# Substitutions in a minibinder against a Sphingomonas melonis histidine kinase

Target, a histidine kinase from Sphingomonas melonis (possibly a single domain): MLSSRCPSQGDAARFFELLANRLQLASTSIGTMMTAVAPIAMMSRRMRALAVVVADVVHFIETCAAKDASLKVYVALGFEDGQLVLGVGAEGEMVPAGSASAARGWRRASAIVQLLGGEAERGVDGERMVFGMTFPAGAAS

Starting binder: NRIVVIGAGVDPRDLSEEQRRQVLRQYDALIERDSRLARAGEGRFAAKLARLFRRFRERFLAS

Computed backbone of the complex, before any changes:
Amino acid sequence: MLSSRCPSQGDAARFFELLANRLQLASTSIGTMMTAVAPIAMMSRRMRALAVVVADVVHFIETCAAKDASLKVYVALGFEDGQLVLGVGAEGEMVPAGSASAARGWRRASAIVQLLGGEAERGVDGERMVFGMTFPAGAAS
Amino acid sequence: NRIVVIGAGVDPRDLSEEQRRQVLRQYDALIERDSRLARAGEGRFAAKLARLFRRFRERFLAS
């Protein structure tokens, strides 16, 4: 599906749709995985870096899942206000985050976002989480 | 296998009326969720995500 021999740009929508499917299939905690990804041409190098970010955030969300939870998770990617916006969110039965382990669960993802010139923030409201990330528009191309 | 594809790769013309309603309900739920987080001050990027989902919803309706 993803070509390891593609040296330049690829279709981000297809790439992240396939990644999300793989992440759901590998998880016992995710009952629904939704994607909303704009058809963006993106350098293969950048797609792979963002894939690590998405996977790390999804894994962090899984560590927050209550026993036998069936979470609803989304992955979104598009342009807003001249920036590339990446969102990963979850809803469902989750254990309240409060440990240093839970807080550090996305440490690598945050580091990669910063290396790409972006910003990241976590939002929490009850049993809902959103991880928002933004990158300069030139970073997407 | 429960992936729901909302973005590219799904031709809206291939969806039944019920499937189209389901997609719209999913967009509405995502918009409401991120709008609530933004209003609660829980994530400064949530408002951007809500606006993004509104644009996806508009494109879906226009197709």

All structures and binding effects described here were predicted by computation, not measured.

## p.Gln26Arg + p.Arg44Lys

Gln26, in the binder's first helix, rested against target Met34, while Arg44, in a loop, formed salt bridges with target Glu119 and Glu121. With both substitutions, predicted binding went up versus the starting design.

Arg26 kept Met34 and reached target Lys72 and Glu91, forming a salt bridge with the latter. Lys44 retained the Glu119 bridge and a backbone hydrogen bond to Glu121. Arginine's reach and charge may have helped, though neither change was tested alone. This candidate became the reference, the best design so far and the basis for further substitutions.

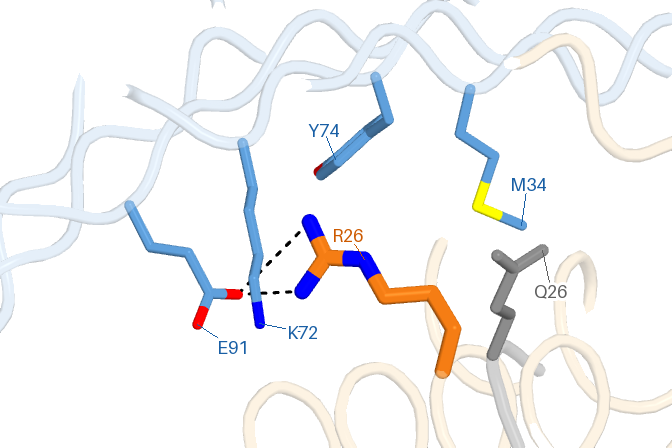
The p.Gln26Arg site, with the old side chain gray, the new one orange, and target Met34, Lys72, Tyr74 and Glu91 blue. These views use one predicted model apiece and draw its polar contacts as dashes; the discussion ignores those that don't recur across predictions.

## p.Arg33Tyr

Arg33, in the binder's first helix, lay against the similarly charged target Arg128. With tyrosine engineered in, the target was predicted to find the binder a tighter partner.

Tyr33 contacted target Asp125 and Arg128. Relieving an uncompensated repulsion probably helped, even though binder Arg26 lost its Glu91 bridge. This candidate became the reference.

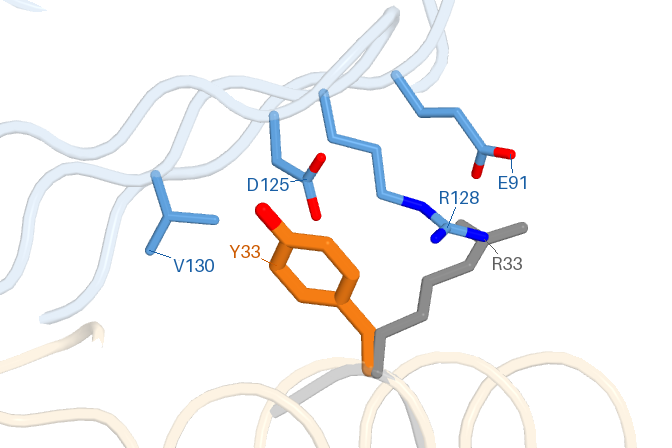
Binder p.Arg33Tyr among target Glu91, Asp125, Arg128 and Val130.

## p.Phe45Ile + p.Phe56Trp

The binder's loop residue Phe45 covered target Glu119, Ala120, Glu121, Gly132 and Thr134. Its Phe56, in the second helix, met target Ala36, Val37 and Ala38. The computed verdict was a loss, and the reference stayed.

Ile45 occupied much the same patch but left Glu119, while Trp56 traded Val37 for target Gly78. Either shape may have fitted less well than phenylalanine.

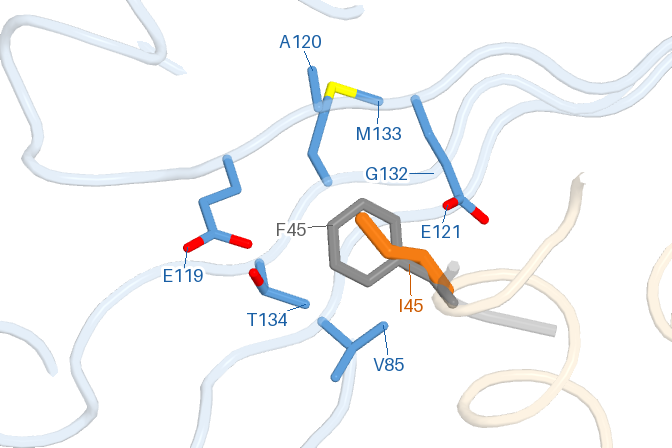
Binder p.Phe45Ile with the target's Glu119 to Glu121 and Gly132 to Thr134.

## p.Arg59Tyr

Arg59, late in the binder's second helix, only grazed target Ala38 and Pro39. With tyrosine there, predicted binding was flat against the reference, which was retained.

Tyr59 found no lasting contact, suggesting that this position lay at the margin of the interface.

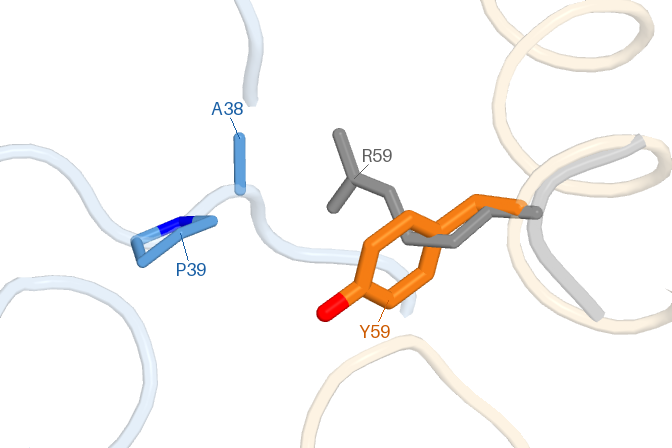
Binder p.Arg59Tyr near target Ala38 and Pro39.

## p.Leu30Ala + p.Arg59His

Leu30, in the binder's first helix, nestled against target Met34 and Tyr74, whereas Arg59 hardly reached the target. These substitutions were predicted to make the binder a far looser partner and were dropped.

Ala30 lost Tyr74 and only brushed Met34, and His59 made no stable contact. Since position 59 had tolerated tyrosine, lost hydrophobic bulk at position 30 was the likelier cause.

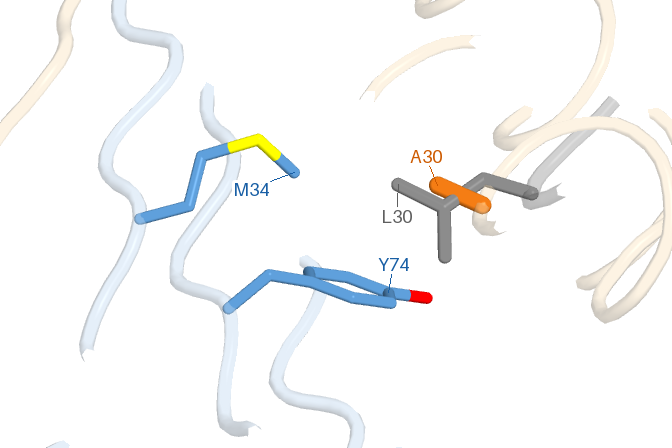
Binder p.Leu30Ala beside target Met34 and Tyr74.

## p.Arg2His + p.Phe45Ile

Arg2, on the binder's strand, skimmed target Gln24 and Gly31, and Phe45 lay across the target strands bearing Glu119 and Thr134. The predicted verdict was a loss, leaving the reference in place.

His2 gained contact with target Thr32 and a backbone hydrogen bond with target Met33. Ile45 again left Glu119, and binder Lys44 lost its bridge to that residue. Both candidates containing Ile45 had fared worse, suggesting a preference for the flat aromatic ring, although neither isolated it.

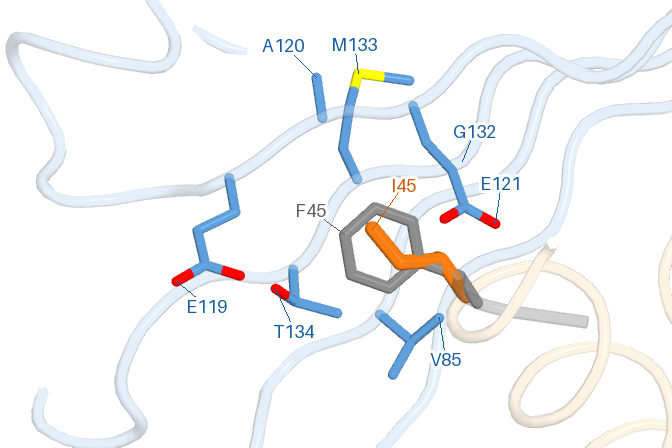
Binder p.Phe45Ile against target Val85, Glu119, Ala120, Glu121 and Thr134.

## p.Val4Ile + p.Arg51Lys

The binder's strand residue Val4 shared a backbone hydrogen bond with target Thr35. Its Arg51, in the second helix, formed salt bridges with target Glu80 and Asp81. Predicted binding stayed level, and the reference stood.

Ile4 lost that bond and only grazed target Met33. Lys51 kept the Asp81 bridge and leaned on Glu80, so the conserved charge may have been sufficient.

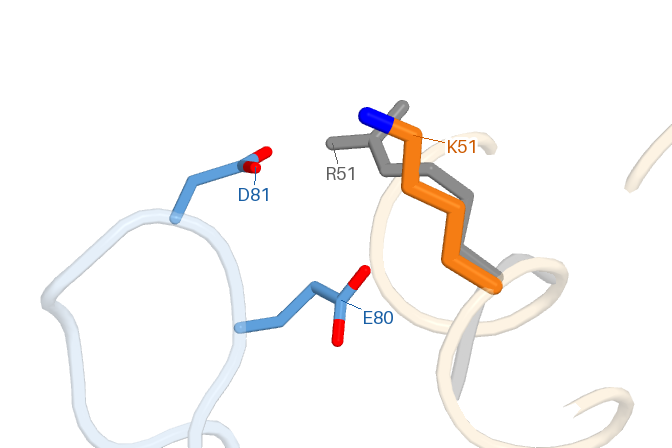
Binder p.Arg51Lys facing target Glu80 and Asp81.

## p.Asn1Pro + p.Tyr33Lys

The binder's terminal Asn1 had no persistent target contact, while its Tyr33 touched target Asp125 and Arg128. The target was expected to find this candidate an essentially unchanged partner, so it was not adopted.

Pro1 also stayed free. Lys33 restored positive charge beside Arg128 but, unlike the original arginine, formed a salt bridge with target Glu91, which may have offset the repulsion.

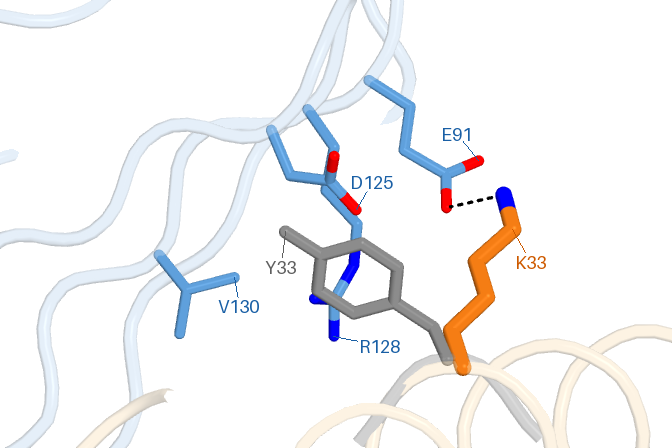
Binder p.Tyr33Lys with target Glu91, Asp125, Arg128 and Val130.

## p.Arg26Thr + p.Arg51Gln

Binder Arg26 lay along target Met34, and binder Arg51 paired with target Glu80 and Asp81. The computed verdict was a large loss, and the pair was discarded.

Thr26 had no steady contact, and neighboring binder Tyr27 also lost Met34. Gln51 touched Glu80 but could form no salt bridge. Shortening one side chain and neutralizing the other could each have contributed.

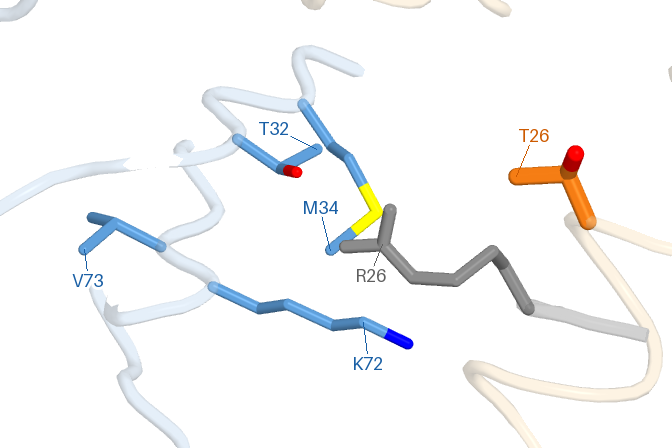
Binder p.Arg26Thr near target Thr32, Met34, Lys72 and Val73.

## p.Gly9Ala + p.Arg55Gln

Gly9, in the loop after the binder's strand, made no stable contact. Arg55, in its second helix, formed a salt bridge with target Glu80. Modelled binding was flat versus the reference, which remained.

Ala9 just reached target Glu17. Gln55 hydrogen-bonded to Glu80, suggesting that a neutral polar group could replace the charge.

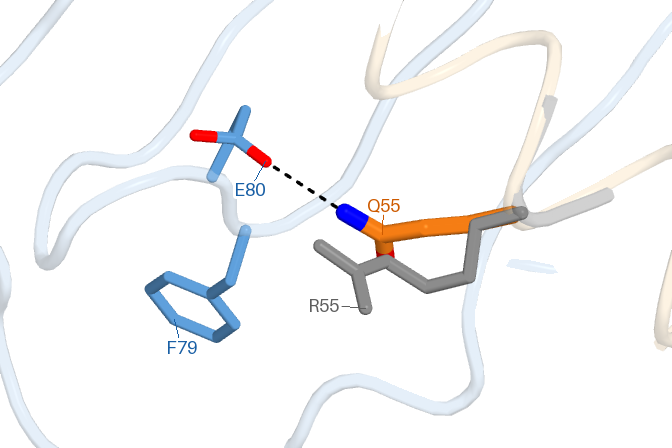
Binder p.Arg55Gln beside target Phe79 and Glu80.

## p.Arg26Phe + p.Arg51Leu

Here hydrophobic residues replaced binder Arg26, which contacted target Met34, and binder Arg51, which bridged to target Glu80 and Asp81. The target was predicted to find this a much looser partner, and the reference was kept.

The complex could not be modelled reliably, so contacts offered no explanation. Nonpolar side chains may have suited these charged surroundings poorly.

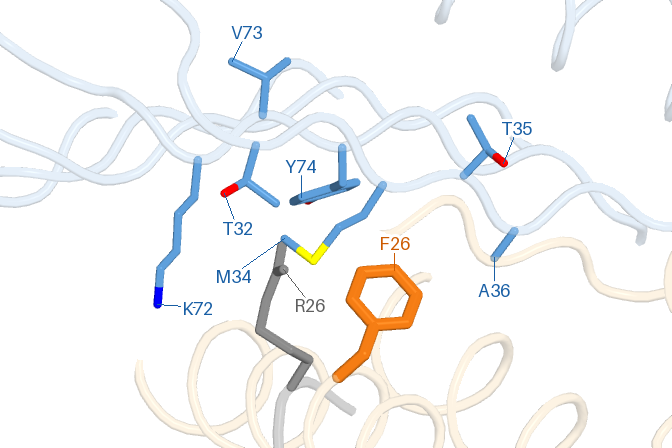
Binder p.Arg26Phe with target residues including Thr32, Met34, Lys72 and Tyr74.

## p.Asn1Pro + p.Arg26Val

Binder Asn1 had no regular partner, and binder Arg26 rested on target Met34. The predicted verdict was a large loss, so neither substitution was kept.

Again, no trustworthy binding arrangement emerged. Pro1 had appeared in a neutral candidate, whereas every replacement of Arg26 had accompanied a steep drop. That pointed to position 26, where a long, flexible, polar side chain seemed preferred.

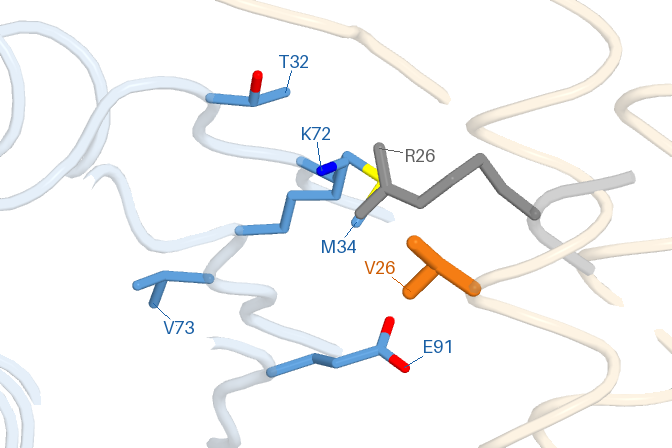
Binder p.Arg26Val with target Thr32, Met34, Lys72, Val73 and Glu91.

## p.Gly9Ser + p.Leu37Lys

The binder's Gly9 lacked a steady contact, and its Leu37, in the first helix, only brushed target Asp125. With these substitutions, predicted binding rose above the reference.

Ser9 hydrogen-bonded to target Glu17, as the earlier alanine side chain could not. Lys37 merely skimmed target Gly123, and binder Arg26 regained its Glu91 bridge. The hydroxyl was a plausible contributor, but the pair shared the credit. This candidate became the reference.

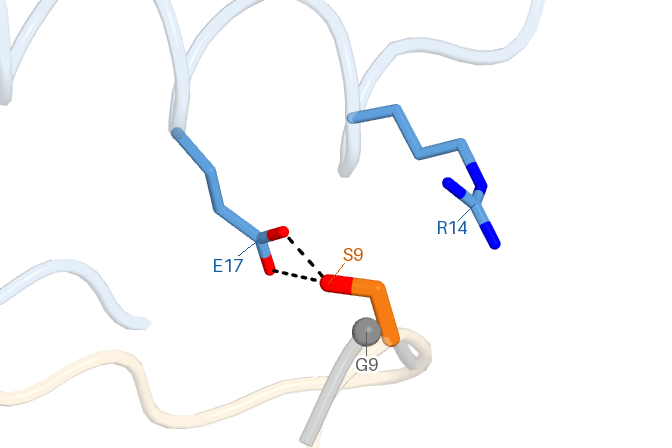
Binder p.Gly9Ser near target Arg14 and Glu17.

## p.Ile6Val + p.Ala29Ser

The binder's strand residue Ile6 touched target Met34 and shared a backbone hydrogen bond with target Thr35. Its Ala29, in the first helix, grazed target Arg128. The candidate was predicted to be about as tight a partner as the reference and was set aside.

Ser29 hydrogen-bonded to Arg128. Val6 only brushed target Gln24 and Met33, and binder Val4 lost its backbone bond to Met33. The strand seemed to have shifted, with little net effect.

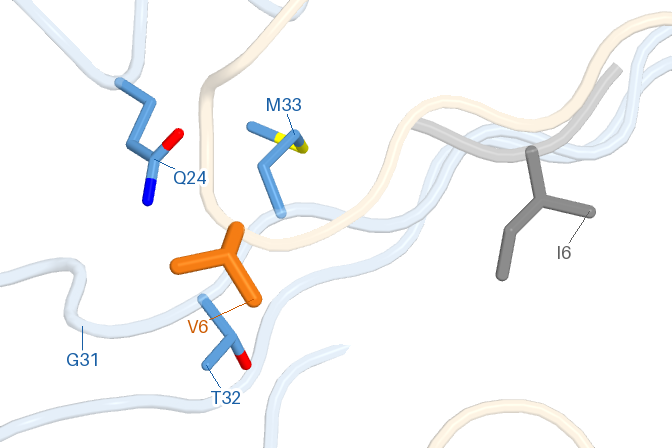
Binder p.Ile6Val, with the old binder laid onto the new pose, near target Gln24, Gly31, Thr32 and Met33.

## p.Lys48Ile + p.Arg55Ser

In the binder's second helix, Lys48 contacted target Glu80, Val85 and Thr134 and formed a salt bridge with target Asp81. Binder Arg55 bridged to Glu80 and hydrogen-bonded to the backbone of target Phe79. The computed verdict was neutral, and the reference held.

Ile48 sat against Glu80, Asp81 and Val85, while Ser55 hydrogen-bonded to Glu80. Packing and polar contact apparently compensated for the lost charges.

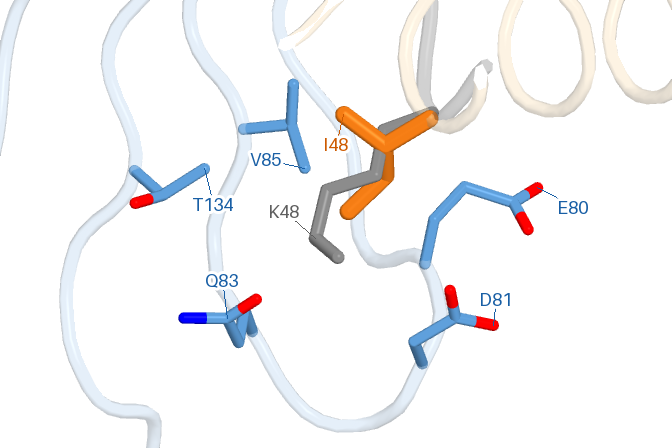
Binder p.Lys48Ile among target Glu80, Asp81, Gln83, Val85 and Thr134.

## p.Ile6Val

This candidate changed only binder Ile6, which touched target Met34 and paired with the backbone of target Thr35. Predicted binding was level with the reference, which stayed.

Val6 made only glancing contact with target Glu17 and Thr35. The contacts did not explain why this cost so little, though valine, like isoleucine, suits a strand.

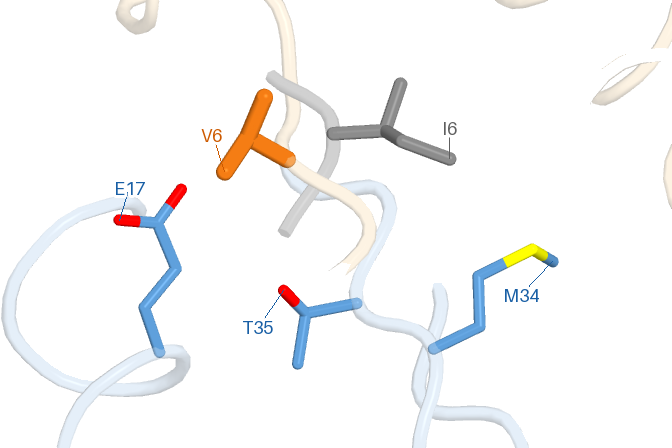
Binder p.Ile6Val beside target Glu17, Met34 and Thr35.

## p.Arg51Asn + p.Arg55Lys

Binder Arg51 bridged to target Glu80 and Asp81, while binder Arg55 engaged Glu80 and the backbone of target Phe79. The target was expected to find this candidate an unchanged partner, and it was not carried forward.

Asn51 hydrogen-bonded to Glu80, and Lys55 kept the salt bridge. Charge at position 51 thus seemed dispensable here, further implicating position 26 in the earlier large losses.

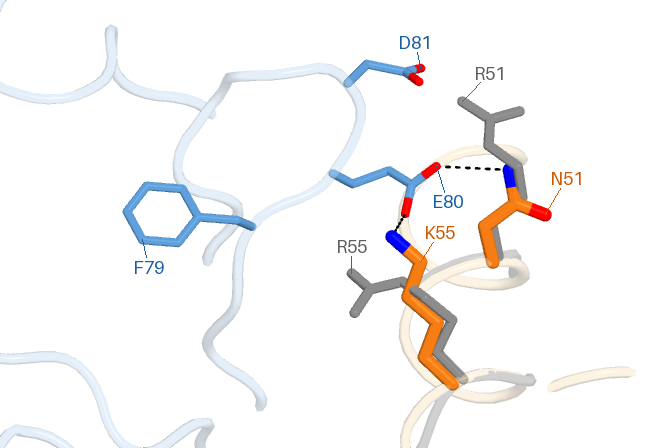
Binder p.Arg51Asn + p.Arg55Lys facing target Phe79, Glu80 and Asp81.

## The final design and what the target wanted

The best design carried p.Gly9Ser + p.Gln26Arg + p.Arg33Tyr + p.Leu37Lys + p.Arg44Lys. It was predicted to bind far better than the start, with a confidently modelled interface.

Final binder: NRIVVIGASVDPRDLSEEQRRQVLRRYDALIEYDSRKARAGEGKFAAKLARLFRRFRERFLAS

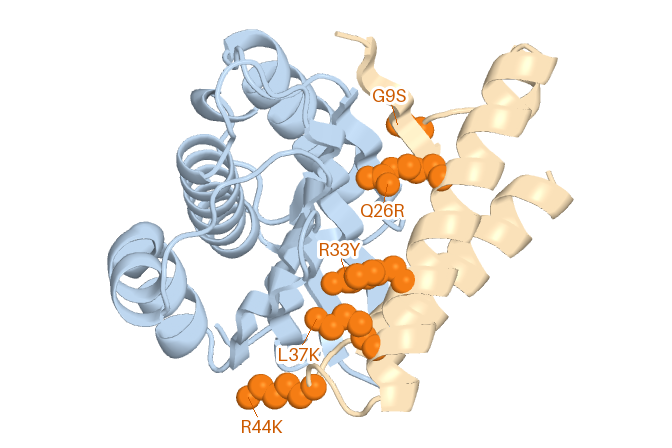
The whole final complex, with the target pale blue, the binder pale orange and the changed side chains as orange spheres.

The predictions favored a long, polar arginine at binder position 26, reaching across target Met34 toward Glu91, and a bulky hydrophobic leucine at 30, against Met34 and Tyr74. They also favored phenylalanine at 45, over the target strands near Glu119 and Thr134, and tyrosine at 33, beside target Arg128. A hydroxyl at binder position 9, facing target Glu17, and lysines at 37 and 44 belonged to improved pairs, but their individual value remained unresolved.

The final model also relied on backbone pairing of the binder's strand with target Met33 and Thr35, and on binder Phe53 and Phe56 covering target Tyr74, Ala76 and Ala36 to Ala38. Near target Glu80 and Asp81, binder positions 48, 51 and 55 each tolerated losing their charge in some combination, with polar residues serving at 51 and 55.

The changes to avoid, on these predictions and mostly on evidence from paired substitutions, were short or hydrophobic residues at binder position 26, a small side chain at 30, isoleucine at 45, and an uncompensated positive charge at 33.